# Editing a minibinder against a pyridoxamine 5'-phosphate oxidase domain protein

The starting design was a 66-residue minibinder modelled against a pyridoxamine 5'-phosphate oxidase N-terminal domain-containing protein from the Terrabacteria group.

Target sequence: MAGQSPAIPAASEAGSVSVDPRAAELLSRTIIGQLGLIGLDGYPRVLPVWFEYRDGEVLIASQPNTYKGRALARNGNASLSVSTIERPYHIATVVGDATVERLPEPARIEFITAIAHRYLGDEGGSEYLVRWSKGGHPGDGELIRLRPRSVNFYLS

Starting binder: MFEDLYTEEEYQELLEYIAKKYKKAGFKTAKEVIEFMIEMAEMDFYSEMPIITSERFKKELDEKLK

The binder spanned two main patches. Its third helix laid D44, F45, S47 and E48 along target residues S62 to K68, while L5, Y6, E10 and Y17 met the same stretch or nearby target R70. At the second patch, binder Y22, A25, F36 and M40 rested against the target helix bearing Y128, R131, W132, K134 and G135.

All structures and binding outcomes here were computed, and none was checked by experiment. Each step edited the parent sequence, meaning the best binder up to that point, and was compared with it.

## Step 1: K21R, F27L and E48V

Together, K21R, F27L and E48V gave a large predicted loss and were discarded. Binder K21 and F27 had only grazed the region around target G135, whereas E48 had lain against target T66 and Y67 and hydrogen-bonded to the Y67 backbone. Valine cannot make that side-chain bond, but the variant could not be placed reliably, and no single edit could be blamed.

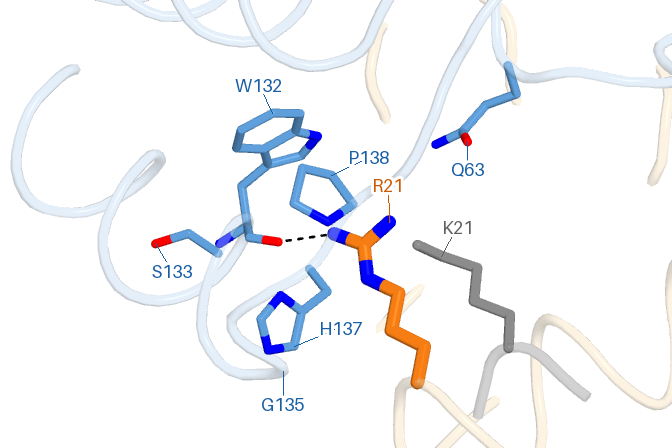
K21R near target Q63, W132, G135 and H137, with the old side chain gray, the new one orange and target residues blue. These views use one predicted model apiece and draw its polar contacts as dashes; the description keeps to bonds found in a majority of the models.

## Step 2: F27Y

F27Y alone was predicted to bind far worse. The loop phenylalanine had only brushed target K134 and G135, yet adding a hydroxyl left the binder without a dependable pose. Such light contacts did not explain the loss, and F27 stayed.

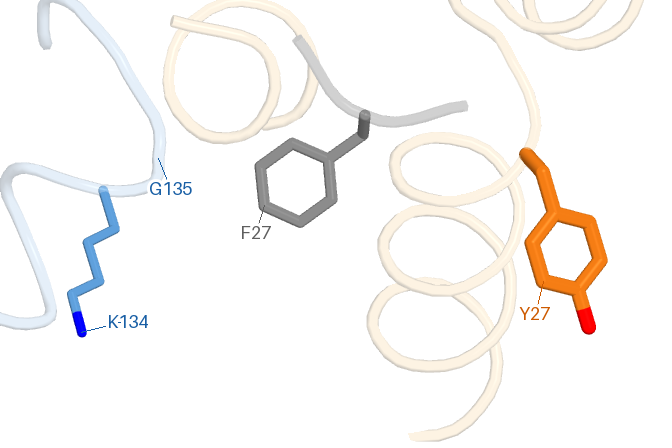
F27Y beside target K134 and G135, with the variant laid onto the parent's pose.

## Step 3: F27W, M40W and D44F

The combination of F27W, M40W and D44F was computed to be highly unfavorable and was dropped. Binder M40 had nestled against target Y128, R131 and W132, while D44 had made a salt bridge to target K68 and a hydrogen bond to the target Q63 backbone. Added bulk and lost charge may both have mattered, but no reliable complex emerged to show how.

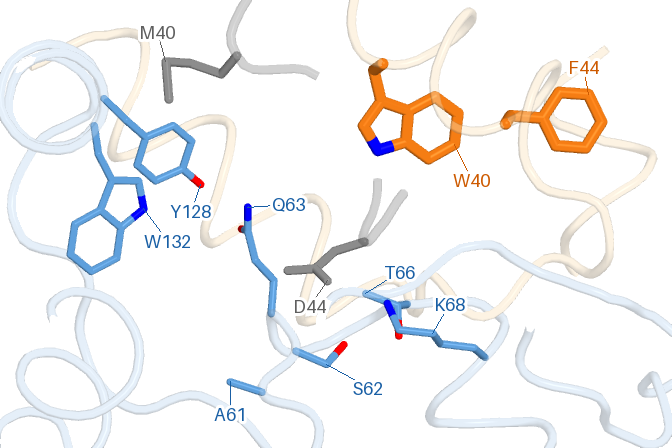
D44F and M40W laid onto the parent's pose, near target Q63, K68, Y128 and W132.

## Step 4: Y22F

Y22F brought a predicted loss and was not kept. Both rings, in helix 1, rested on target G135, and binder Y46 even gained contact with target P48. The contacts gave no clear reason for the result.

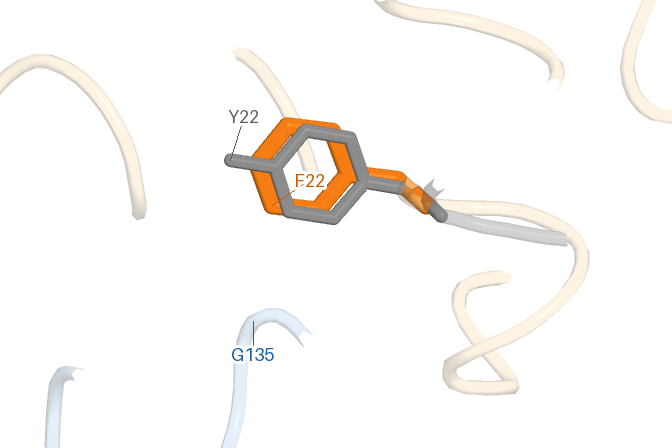
Y22F beside target G135.

## Step 5: A41Y

A41Y brought a predicted gain and entered the parent sequence. Neither residue at this loop position contacted the target steadily, so the effect was presumably indirect. Elsewhere, binder Y6 reached target L40 and hydrogen-bonded to the target Y67 backbone, and the backbone of binder D4 bonded to target R45. Binder E10 lost its salt bridge to target R70.

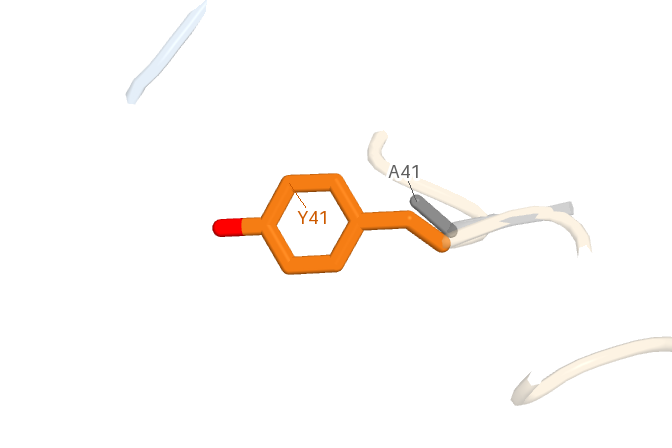
A41Y, with no target residue close enough to be drawn.

## Step 6: F36D

F36D was expected to hurt and was set aside. In helix 2, the phenylalanine had covered target R131, K134 and G135; aspartate instead hydrogen-bonded to target H137. Arginine and lysine have long hydrocarbon stems, which may be why a ring suited this patch better than an opposite charge.

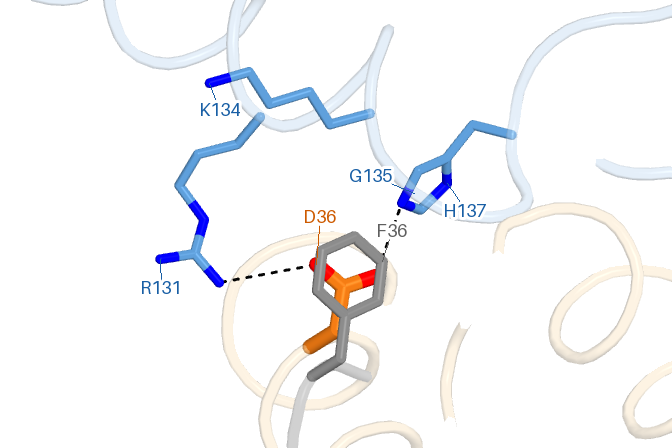
F36D with target R131, K134, G135 and H137.

## Step 7: E48R

With E48R, the design was expected to be a much weaker binder, and the parent sequence stood. The variant's position on the target was uncertain. Arginine is a hydrogen-bond donor, so it probably could not replace glutamate as an acceptor from the target Y67 backbone. It also brought positive charge toward a stretch bearing target K68 and R70.

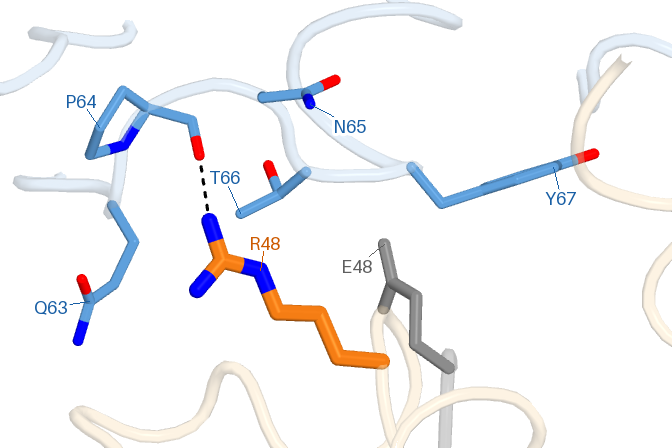
E48R with target Q63, P64, N65, T66 and Y67.

## Step 8: E3T, Y17I and D44G

E3T, Y17I and D44G produced a large predicted loss and were rejected. Binder E3 had lacked a steady partner, but Y17 had hydrogen-bonded to target Q63 and leaned on target P64 and N65. Glycine at 44 removed the charge paired with target K68 and may have loosened helix 3. No trustworthy pose remained, and the edits' effects could not be separated.

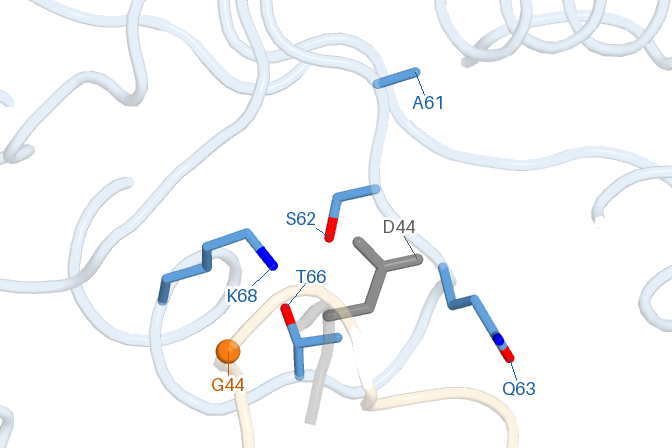
D44G laid onto the parent's pose, near target S62, Q63 and K68.

## Step 9: D4N, Y22F and E48D

The variant with D4N, Y22F and E48D was predicted to bind far better and became the parent sequence. Binder N4 gave up the backbone bond to target R45, but no longer put a negative charge near target D41. Binder F22 stayed on target G135, and D48 kept glutamate's contacts with target T66 and Y67 using a shorter side chain.

Binder Y41 now settled against target Q63 and W132 and hydrogen-bonded to the W132 backbone, while binder Y17 and E42 lost their bonds to Q63. Less repulsion and a newly engaged Y41 plausibly contributed, though no one edit could be credited. Y22F, unfavorable alone in step 4, may simply have been carried along.

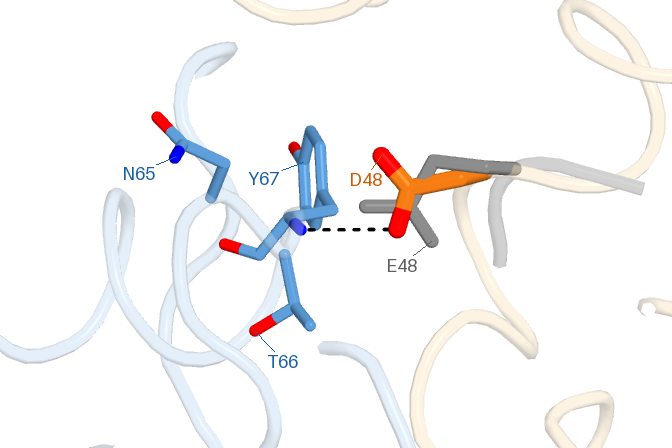
E48D with target N65, T66 and Y67.

## Step 10: M40Y, F45Y and M49L

M40Y, F45Y and M49L were computed to be unfavorable as a set and were not adopted. Binder Y40 touched and hydrogen-bonded to target R131 but lacked methionine's contacts with target Y128 and W132, and binder E39 lost its salt bridge to R131. Binder Y45 stayed on target Q63 and T66, adding a bond to the target P64 backbone. Position 49 had no steady contact before or after.

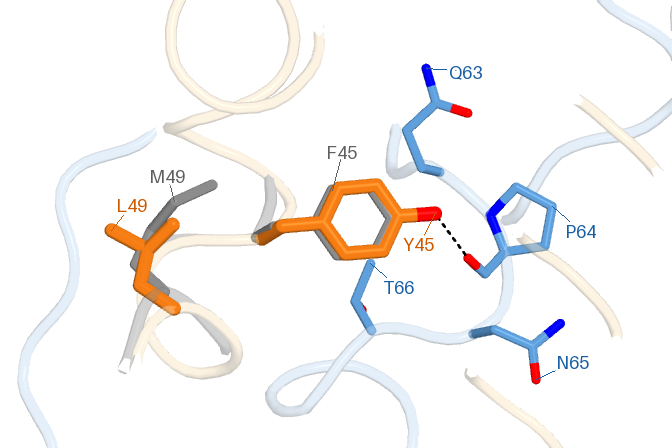
F45Y and M49L with target Q63, P64, N65 and T66.

## Step 11: M40Y

On its own, M40Y was predicted to bind worse, so methionine remained. The contacts with target Y128 and W132 again disappeared, as did the bridge from binder E39 to target R131. Flexible methionine probably fitted this surface in a way that a rigid ring could not.

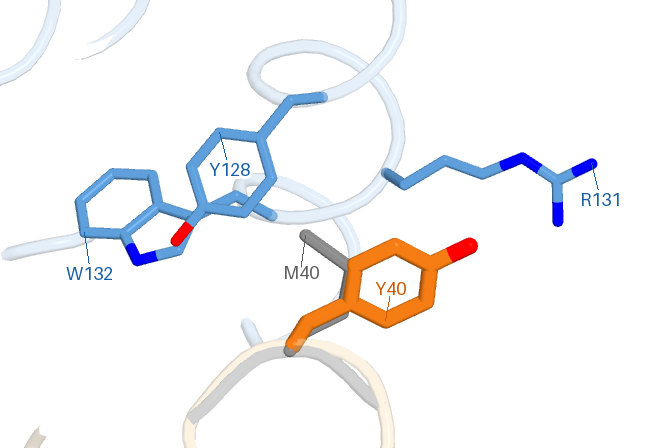
M40Y with target Y128, R131 and W132.

## Step 12: L5I, E13Q and F22S

L5I, E13Q and F22S were expected to hurt greatly and were discarded. Binder I5 preserved leucine's contact with target Y67, but neutral Q13 lost the salt bridge to target R70, and small S22 no longer held against target G135. Binder Y41 also left target Q63 and W132. Any of these losses could have contributed.

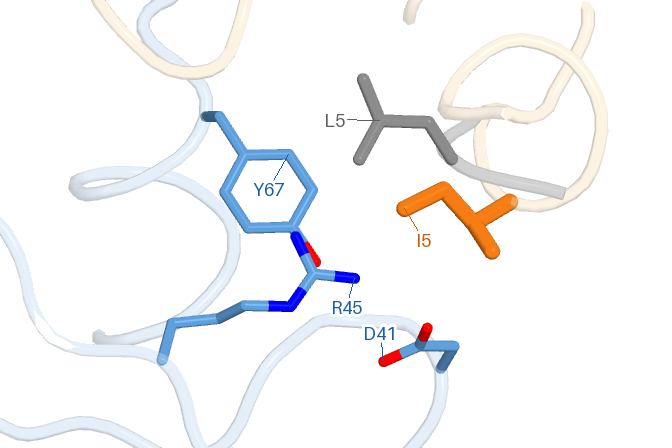
L5I with target D41, R45 and Y67.

## Step 13: F45Y

F45Y by itself gave a large predicted loss and was dropped. The pose shifted, taking residue 45 off target Q63 and T66, and binder Y6 off target L40 and Y67. Because Y45 had kept its place in step 10, a simple lack of room for the hydroxyl seemed unlikely; its effect apparently depended on the surrounding sequence.

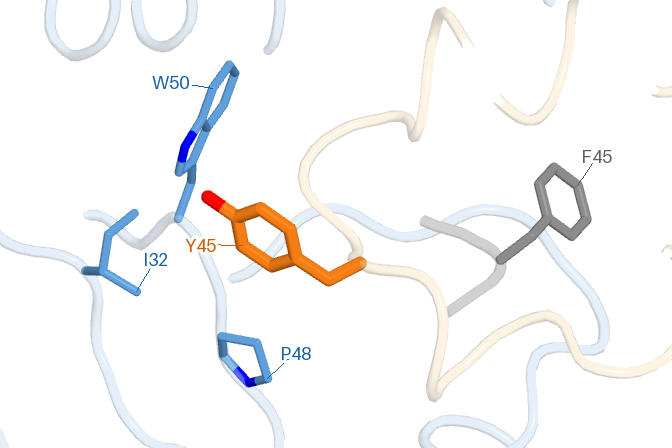
F45Y near target I32, P48 and W50, with the old binder laid onto the new pose.

## Step 14: M43Y

The M43Y variant was expected to be a weaker binder and was not retained. The loop methionine had spanned target P48, V49 and W50, whereas tyrosine met only P48. Binder Y41 also lost hold of target W132. As at position 40, a pliable side chain seemed to follow the surface better.

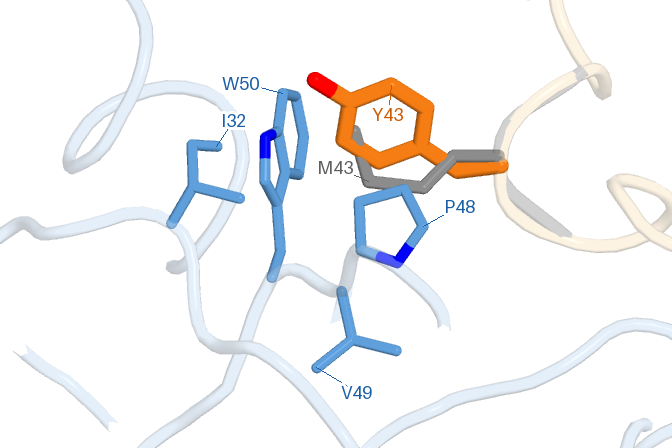
M43Y with target I32, P48, V49 and W50.

## Step 15: Y6F, E13R and S47N

Combining Y6F, E13R and S47N led to a predicted loss, leaving the parent sequence unchanged. Binder F6 still touched target R70 but lost target L40 and Y67, including the backbone hydrogen bond. Binder R13 could not form a salt bridge with R70, although binder E10 took up that role. Binder N47 stayed on target Y67, while Y41 left target W132. The cost could not be assigned to one edit.

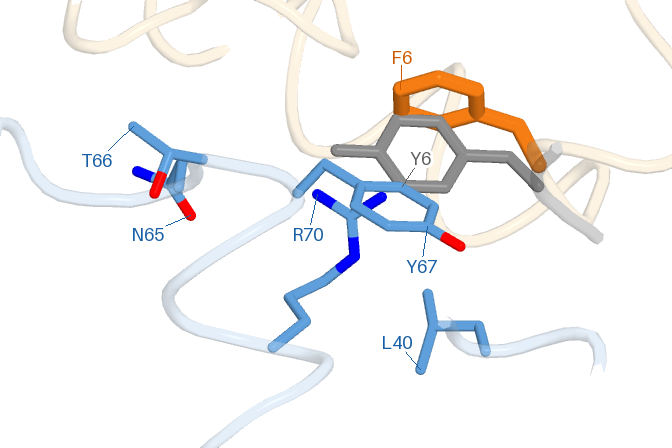
Y6F with target L40, N65, T66, Y67 and R70.

## Step 16: L14F

L14F was computed to be unfavorable and was rejected. This helix 1 leucine had skimmed target N65 and R70, and phenylalanine only skimmed N65. Binder Y6 lost its contacts with target L40 and Y67, suggesting that the larger ring disturbed the binder's N-terminal loop.

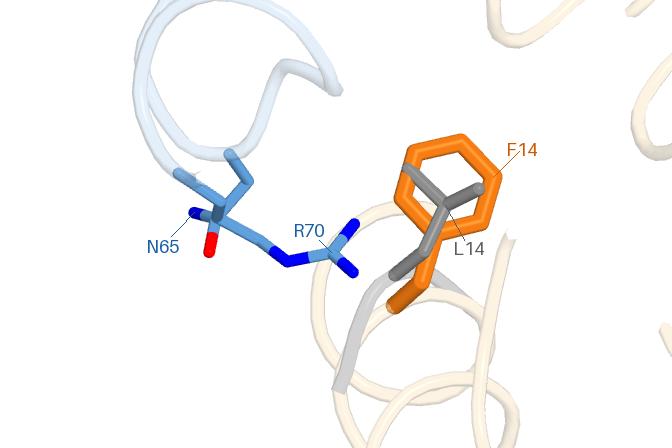
L14F with target N65 and R70.

## Step 17: Y6D, M43Q and D48E

With Y6D, M43Q and D48E, the design was predicted to bind much worse and was set aside. Binder D6 kept none of tyrosine's steady contacts, and Q43 only grazed the target P48 to W50 strand. Binder E48 held target Y67 but not T66, and the bridge from binder E13 to target R70 broke. With so much altered, the step did not establish whether aspartate was preferable to glutamate at 48.

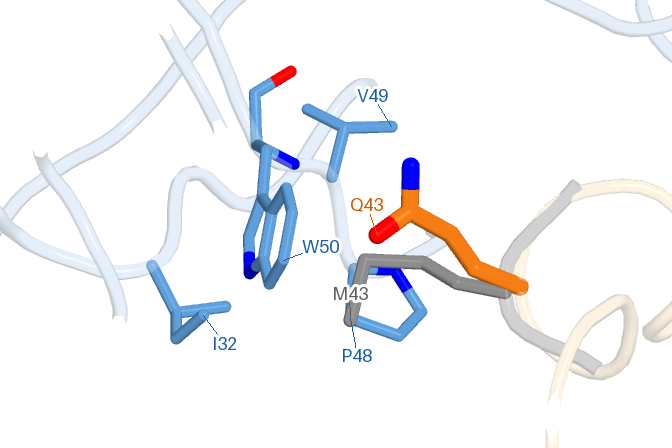
M43Q with target I32, P48, V49 and W50.

## The final design and what the target favored

The best design was that of step 9, carrying D4N, Y22F, A41Y and E48D. It had a confidently modelled interface and was predicted to bind far better than the start.

Final binder: MFENLYTEEEYQELLEYIAKKFKKAGFKTAKEVIEFMIEMYEMDFYSDMPIITSERFKKELDEKLK

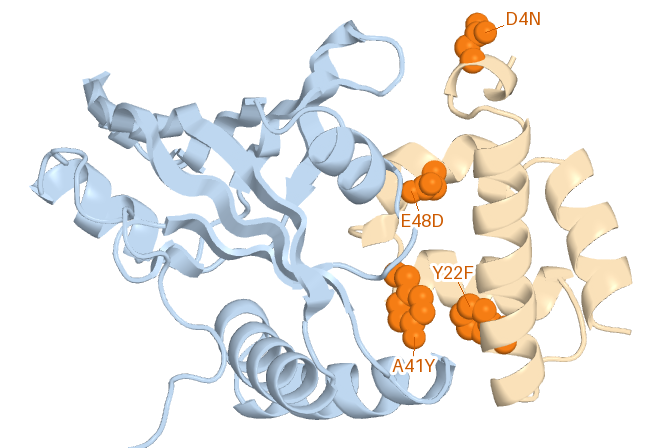
The final complex, with the target pale blue, the binder pale orange and side chains that differ from the start as orange spheres.

Along target S62 to R70, the predictions favored acidic side chains flanked by rings. Binder D44 paired with target K68, E13 with target R70, and an acid at 48 with the target Y67 backbone, though only position 48 of these was edited alone. Binder Y6, Y17 and F45 supplied the aromatic contacts, and the best design had a neutral residue at 4, where aspartate had sat near target D41.

Against the target Y128 to G135 helix, the predictions favored binder F36, flexible M40, and Y41, which ultimately reached target W132. A second methionine, at binder position 43, suited the target P48 to W50 strand. The changes to avoid, by these predictions, were tyrosine in place of M40 or M43, aspartate at 36, arginine at 48, added hydroxyls on F27 or F45, and a bulky ring at 14.